Mutating an antibody Fv against a Burkholderiales nucleotidyltransferase domain

Our target is a polymerase beta nucleotidyltransferase domain-containing protein from Burkholderiales, possibly just one domain of it: MSQPKDFGLSQRALDALRALFATCGPVRRAIVYGSRAKGNFREGSDIDIALDAPDLPFDALLRLSTQIDDLMLPWQVDLAVVSQIDNPDLLAHIDRVGKVLWKRPAAENSDHAR

Here is the starting Fv, numbered sequentially along each chain: VH: QVQLQESGAELVRPGASVKLSCKASGYTSTSFRINWVKQRPGQGLEWIGNIFPGNGGTNYNQKFKDKATLTVDKSSNTAYIQLSSPTSEDSAVYYCTRKQFSIYYWGQGTTLTVSA VL: DIQLTQSPALMSASPGEKVTMTCSASSSVSTIYWYQQKPRSSPKPWIYLTSILASGVPARFSGSGSGTSYSLTISSMEAEDAATYYCQQNDDGRITFGGGTKLELK

The site centres on target strands carrying Asp48, Asp78 and Ala80, which meet heavy CDR-H3. Light CDR-L2 lies against the helix bearing target Leu90 and His93, and CDR-L3 faces the loop containing target Arg42 and Gly44.

All structures and outcomes here are model predictions, not experimental results. We compare each mutant with the baseline, the best design so far. Antibody residues are marked heavy or light.

1. Heavy S102Q leaves predicted affinity about the same. In CDR-H3, serine hydrogen-bonds to target Tyr33 and Asp48, and through its backbone to Asp78. Glutamine keeps the Asp48 bond and rests against Tyr33 instead, but loses the backbone bond. It looks like an even trade, and we keep serine.

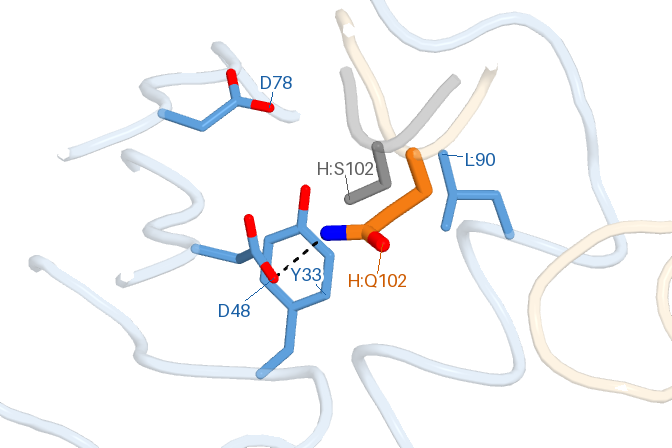
Heavy S102Q near target Tyr33, Asp48 and Asp78, with the old side chain gray, the new one orange and target residues blue. Dashes in these pictures mark polar contacts in a single prediction; the text goes by what most predictions agree on, which may be fewer bonds.

2. Heavy Q100R is expected neither to help nor to hurt. This CDR-H3 glutamine only grazes target Asp78. Arginine brushes Leu61 and Leu79 too, but its charge finds no salt bridge. The baseline stands.

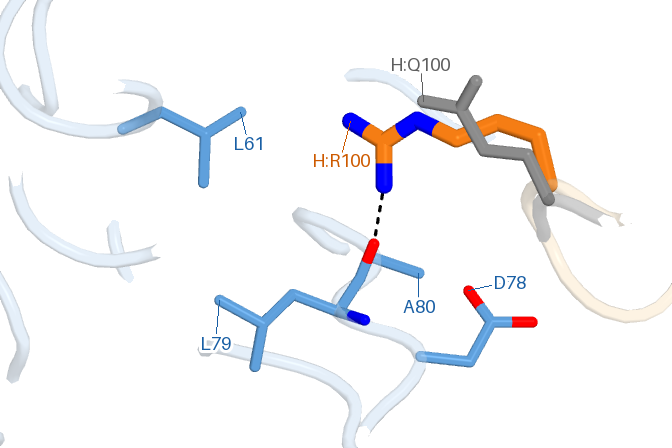
Heavy Q100R near target Leu61, Asp78 and Leu79.

3. Heavy F101T gives a predicted gain. Phenylalanine in CDR-H3 lies against target Leu79 and Ala80, with its backbone bonded to Asp78. Threonine gives up only Leu79. Contacts alone don't explain the gain, though a compact, beta-branched residue may sit more comfortably beside a strand. This becomes our baseline.

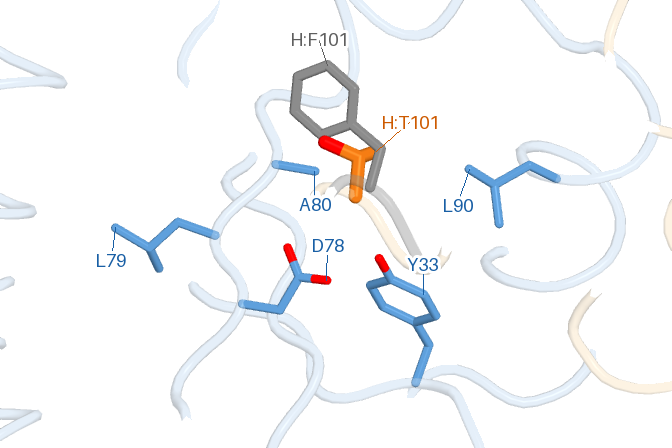
Heavy F101T beside target Asp78, Leu79 and Ala80.

4. Light L49S is a far poorer predicted binder. The CDR-L2 leucine leans on target Tyr33, whereas serine makes no lasting contact. A small polar group probably leaves a gap where a hydrophobic side chain fitted, so leucine stays.

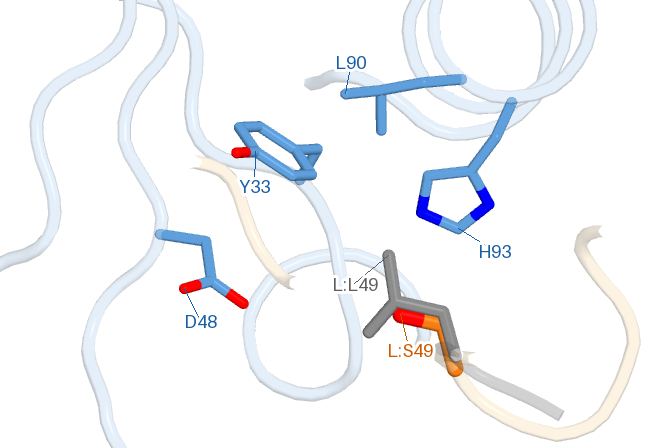
Light L49S near target Tyr33, Leu90 and His93.

5. With heavy S29T + heavy S102K + light D92N, predicted affinity is lower. Heavy Thr29 skims target Leu62. Heavy Lys102 forms a salt bridge with Asp48 but loses serine's hydrogen bond to Tyr33. Light Asn92 adds a backbone bond with Gly44, while light Leu49 leaves Tyr33. We cannot single out a cause, but a new salt bridge evidently guarantees nothing. We keep none of them.

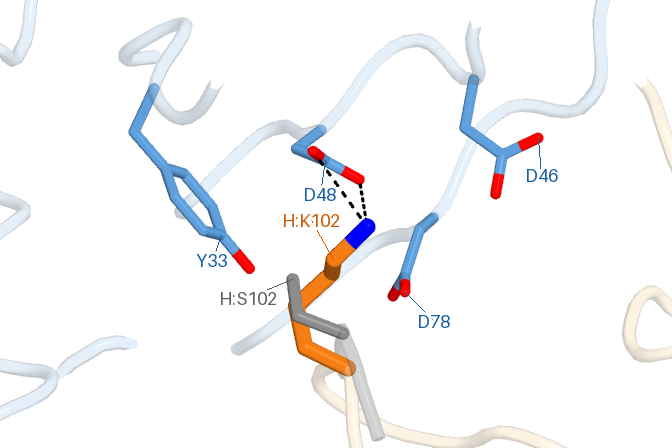
Heavy S102K among target Tyr33, Asp46, Asp48 and Asp78.

6. Heavy S29A makes no real difference by the score. Neither serine nor alanine holds a contact at this CDR-H1 position, so the hydroxyl seems dispensable in this baseline, which we retain.

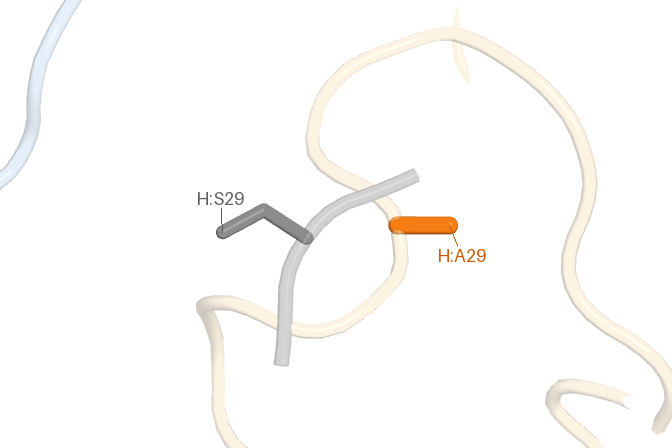
Heavy S29A, with the old binder laid onto the new pose and no target residue close enough to draw.

7. Light D91Y is about as good a predicted binder as the baseline. Here the CDR-L3 aspartate only just reaches target Arg42. Tyrosine settles against Phe41 and Arg42 and hydrogen-bonds to the backbone of Asn40 and Phe41. The added contacts bring no clear benefit, and aspartate remains.

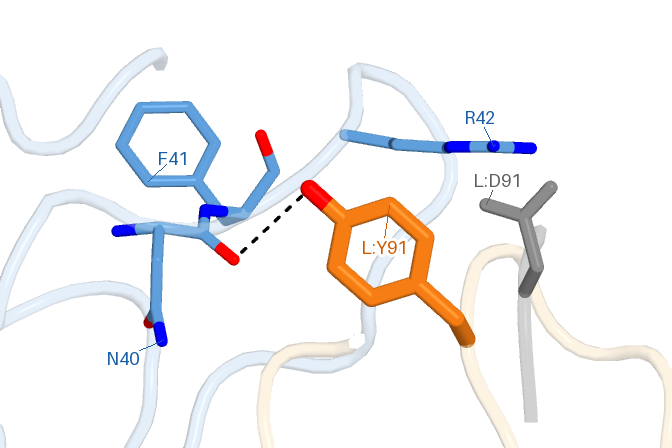
Light D91Y beside target Asn40, Phe41 and Arg42.

8. Heavy Y27I is expected to help. The CDR-H1 tyrosine presses on target Phe58, while isoleucine only brushes Phe58 and Leu62. However, heavy Thr28 now meets target Leu61, and light Asp92 gains a salt bridge with Arg42. Perhaps removing the ring lets the loop settle against this hydrophobic helix face. We carry isoleucine forward.

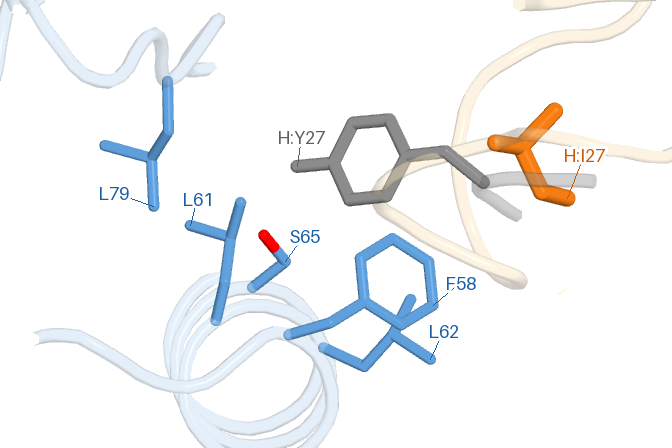
Heavy Y27I facing target Phe58, Leu61 and Leu62.

9. Predicted affinity holds level with heavy I27V. Valine makes the same glancing contact with target Phe58 and Leu62, suggesting that either compact aliphatic residue will do. Isoleucine stays.

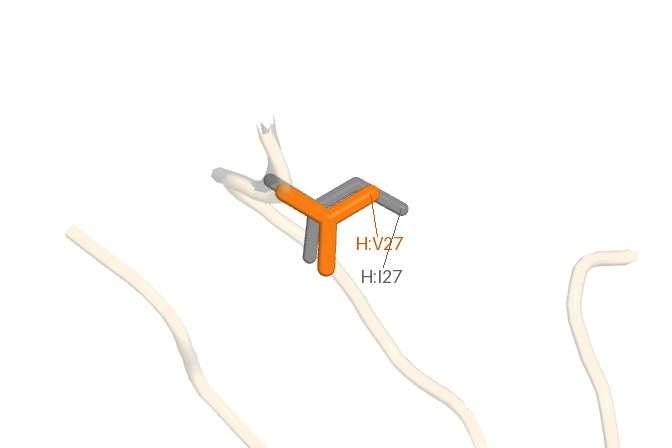
Heavy I27V, with no target residue close enough to draw.

10. Heavy R33L + heavy T101K + heavy S102G produces a large predicted loss. In the baseline, heavy Arg33 lies against target Gln76, heavy Thr101 engages Asp78, Ala80 and Ile85, and heavy Ser102 bonds to Tyr33, Asp48 and Asp78. The mutant cannot be placed reliably, so we have no new contacts to read. Changing so much of the centre together may be the trouble, and we discard it.

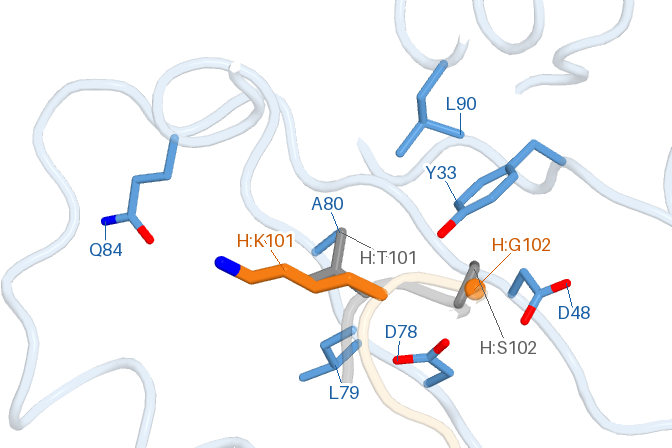
Heavy T101K + heavy S102G near target Tyr33, Asp48, Asp78 and Ala80.

11. Heavy S29Y + light S55Y + light D91Y is inferior by the score. In this baseline, heavy Ser29 hydrogen-bonds to target Asp69, and tyrosine trades that for contact with Leu62. Light position 55 stays marginal. Light Tyr91 touches Arg42 and Gly44 but forfeits aspartate's salt bridge to Arg42 and bond to Ser45. Heavy Thr28 and Ser31 also lose contacts. Swapping polar pairings for bulk may be the cost; the baseline holds.

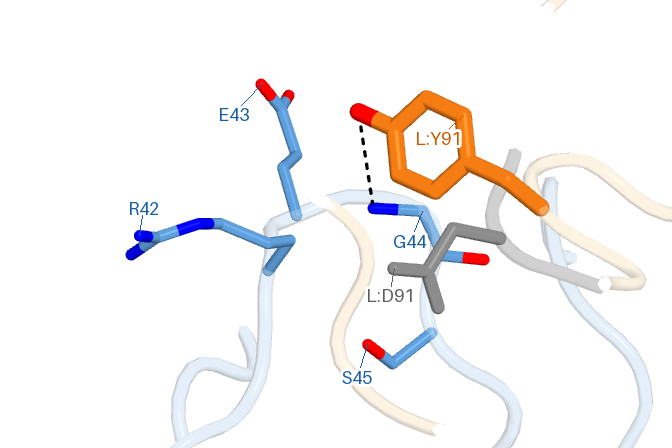
Light D91Y beside target Arg42, Gly44 and Ser45.

12. Light L49W is expected to hurt badly. Tryptophan keeps leucine's contact with target Tyr33 and adds Gly34, Asp48 and His93, yet light Asp91 loses its salt bridge with Arg42. The large ring may wedge the light chain out of place. With serine also much poorer, this spot seems to need a medium-sized side chain, and we keep leucine.

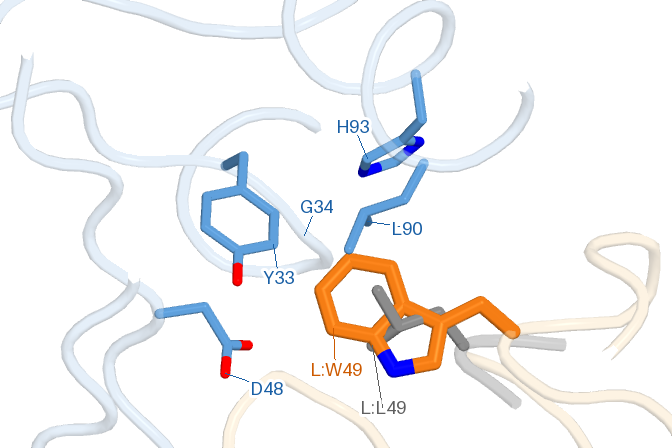
Light L49W among target Tyr33, Gly34, Asp48 and His93.

13. Light D92P brings neither a predicted gain nor a loss. The CDR-L3 aspartate has a salt bridge with target Arg42 and hydrogen bonds to the Gly44 backbone, while proline simply rests on Gly44. The contacts don't explain this tolerance. The baseline is unchanged.

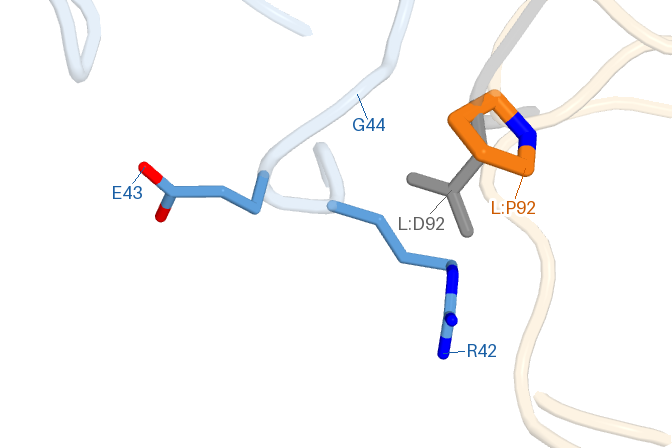
Light D92P next to target Arg42, Glu43 and Gly44.

14. Heavy S102G is a poorer predicted binder. Glycine retains the backbone bond to target Asp78 but has no side chain for Tyr33 and Asp48. Since glutamine was tolerated, the position seems to need a group that reaches those residues. Serine stays.

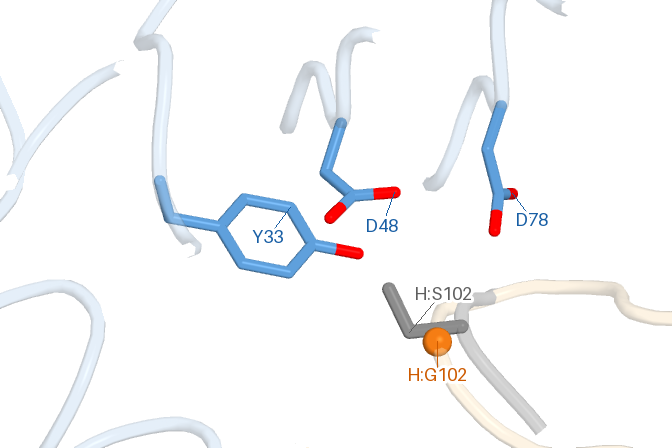
Heavy S102G near target Tyr33, Asp48 and Asp78.

15. Heavy I27F + light V29S + light N90Q lowers predicted affinity. Heavy Phe27 now lies on target Leu62, Arg63 and Thr66. Light Ser29 loses valine's faint touch on Asn40 and Arg42, and light Gln90 merely skims Asp48, where asparagine bonded to Asp46. The whole Fv sits differently, so we cannot apportion the loss, and we set the mutant aside.

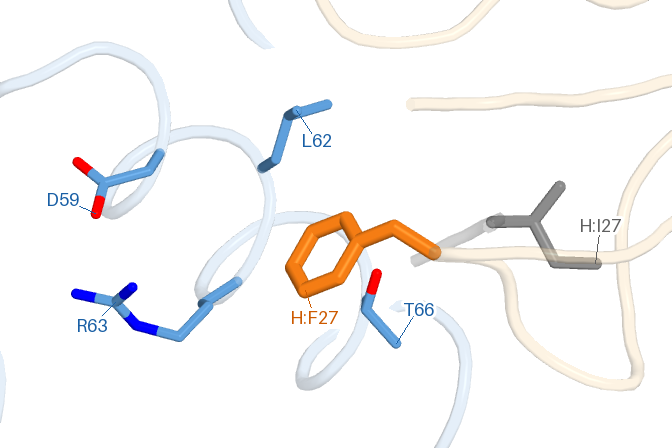
Heavy I27F near target Leu62, Arg63 and Thr66, with the old binder laid onto the new pose.

16. Heavy T30S + heavy F52E + light G93S is far inferior by the score, and again the pose shifts. Heavy position 30 drifts from target Leu62 and Thr66 toward Asp70 and Met72. In CDR-H2, heavy Glu52 grazes Pro74, Trp75 and Gln76, where phenylalanine had no stable contact. Light Ser93 bonds to the Asp46 backbone, where glycine brushed Gly44. An acid may be unwelcome near this acidic site, but that mutation isn't tested alone. None is kept.

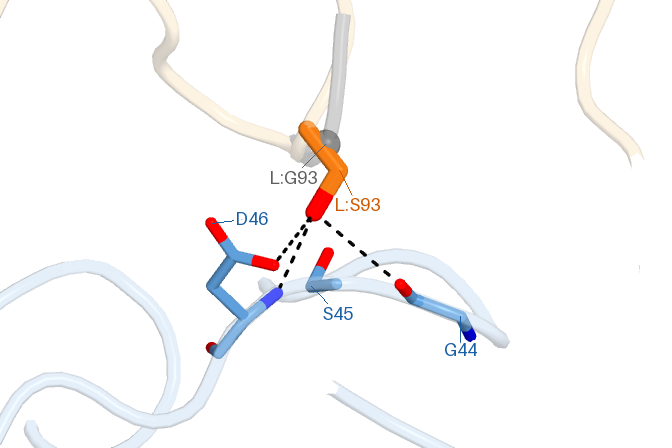
Light G93S near target Gly44, Ser45 and Asp46, with the old binder laid onto the new pose.

17. For heavy S31Q + heavy T101K + light D91Y, predicted affinity is much lower. Heavy Gln31 adds target Ile68 to serine's Asp69 contact. Heavy Lys101 keeps Asp78 and Ala80, swapping Ile85 for a bond to the Gln84 backbone. Light Tyr91 again sacrifices the Arg42 salt bridge, and heavy Thr28 leaves Leu61, although new hydrogen bonds appear elsewhere. Both mutants carrying heavy Lys101 fare badly, making it a suspect without isolating it. We stay with the baseline.

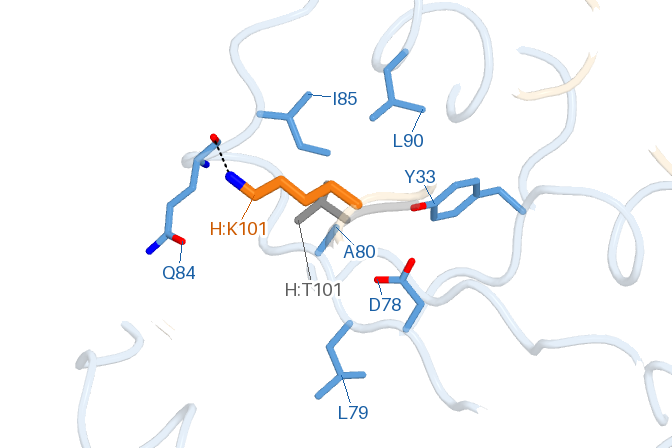
Heavy T101K near target Asp78, Ala80, Gln84 and Ile85.

18. Heavy S31N + heavy F32Y + heavy S102Q is a better predicted binder. Heavy Asn31 stays against target Asp69. Heavy Tyr32 keeps phenylalanine's contacts with Gln76 and Asp78 and adds hydrogen bonds to Asp78 and the Leu79 backbone. Heavy Gln102 bonds to Tyr33 and Asp48, dropping serine's backbone bond to Asp78. Heavy Phe52 and Lys99 gain contacts around Gln76, while light Leu49 leaves Tyr33 and light Asp92 loses its salt bridge. The tyrosine hydroxyl is a plausible contributor, but the credit belongs to the set, which we adopt.

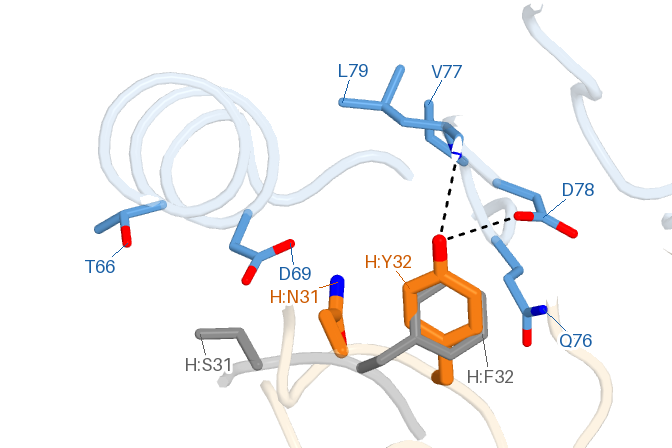
Heavy F32Y + heavy S31N near target Asp69, Gln76, Asp78 and Leu79.

Our best design overall carries heavy Y27I + S31N + F32Y + F101T + S102Q and an unchanged light chain. It is a far better predicted binder than the start, with a confidently modelled interface.

Its sequence is: VH: QVQLQESGAELVRPGASVKLSCKASGITSTNYRINWVKQRPGQGLEWIGNIFPGNGGTNYNQKFKDKATLTVDKSSNTAYIQLSSPTSEDSAVYYCTRKQTQIYYWGQGTTLTVSA VL: DIQLTQSPALMSASPGEKVTMTCSASSSVSTIYWYQQKPRSSPKPWIYLTSILASGVPARFSGSGSGTSYSLTISSMEAEDAATYYCQQNDDGRITFGGGTKLELK

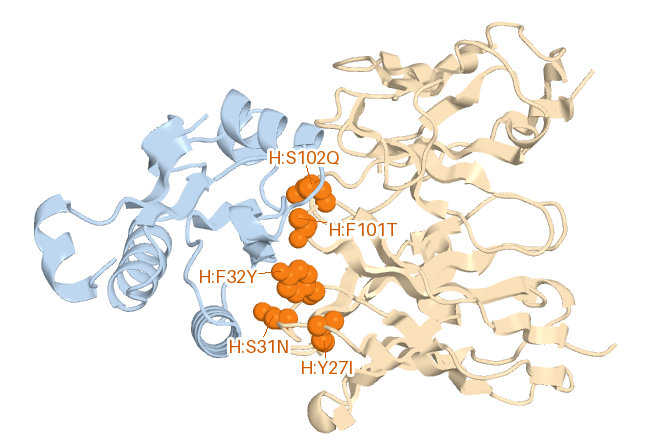
The final complex, target pale blue and binder pale orange, with side chains that differ from the start as orange spheres.

So what does this target want? At the centre, the predictions favor polar partners for its acids. Heavy Arg33 and Lys99 pair with target Asp46, and the lysine also with Asp48, though neither was varied alone. Serine or glutamine at heavy 102 reaches target Tyr33 and Asp48. Target Asp78 meets heavy Tyr32 and the backbone of heavy 101, where threonine is preferred to phenylalanine.

Around that centre, they favor moderate size: isoleucine or valine at heavy 27, by target Phe58 and Leu62, and leucine at light 49, which joins light Ile52 against target His93. Light Asp91 pairs with target Arg42, although tyrosine was tolerated there in an earlier baseline, and light 92 accepts proline.

The predictions argue against serine or tryptophan at light 49 and glycine at heavy 102, and more tentatively against lysine at heavy 101. They also warn us against adding bulk just to touch more of the target, since extra contacts repeatedly come without a predicted gain.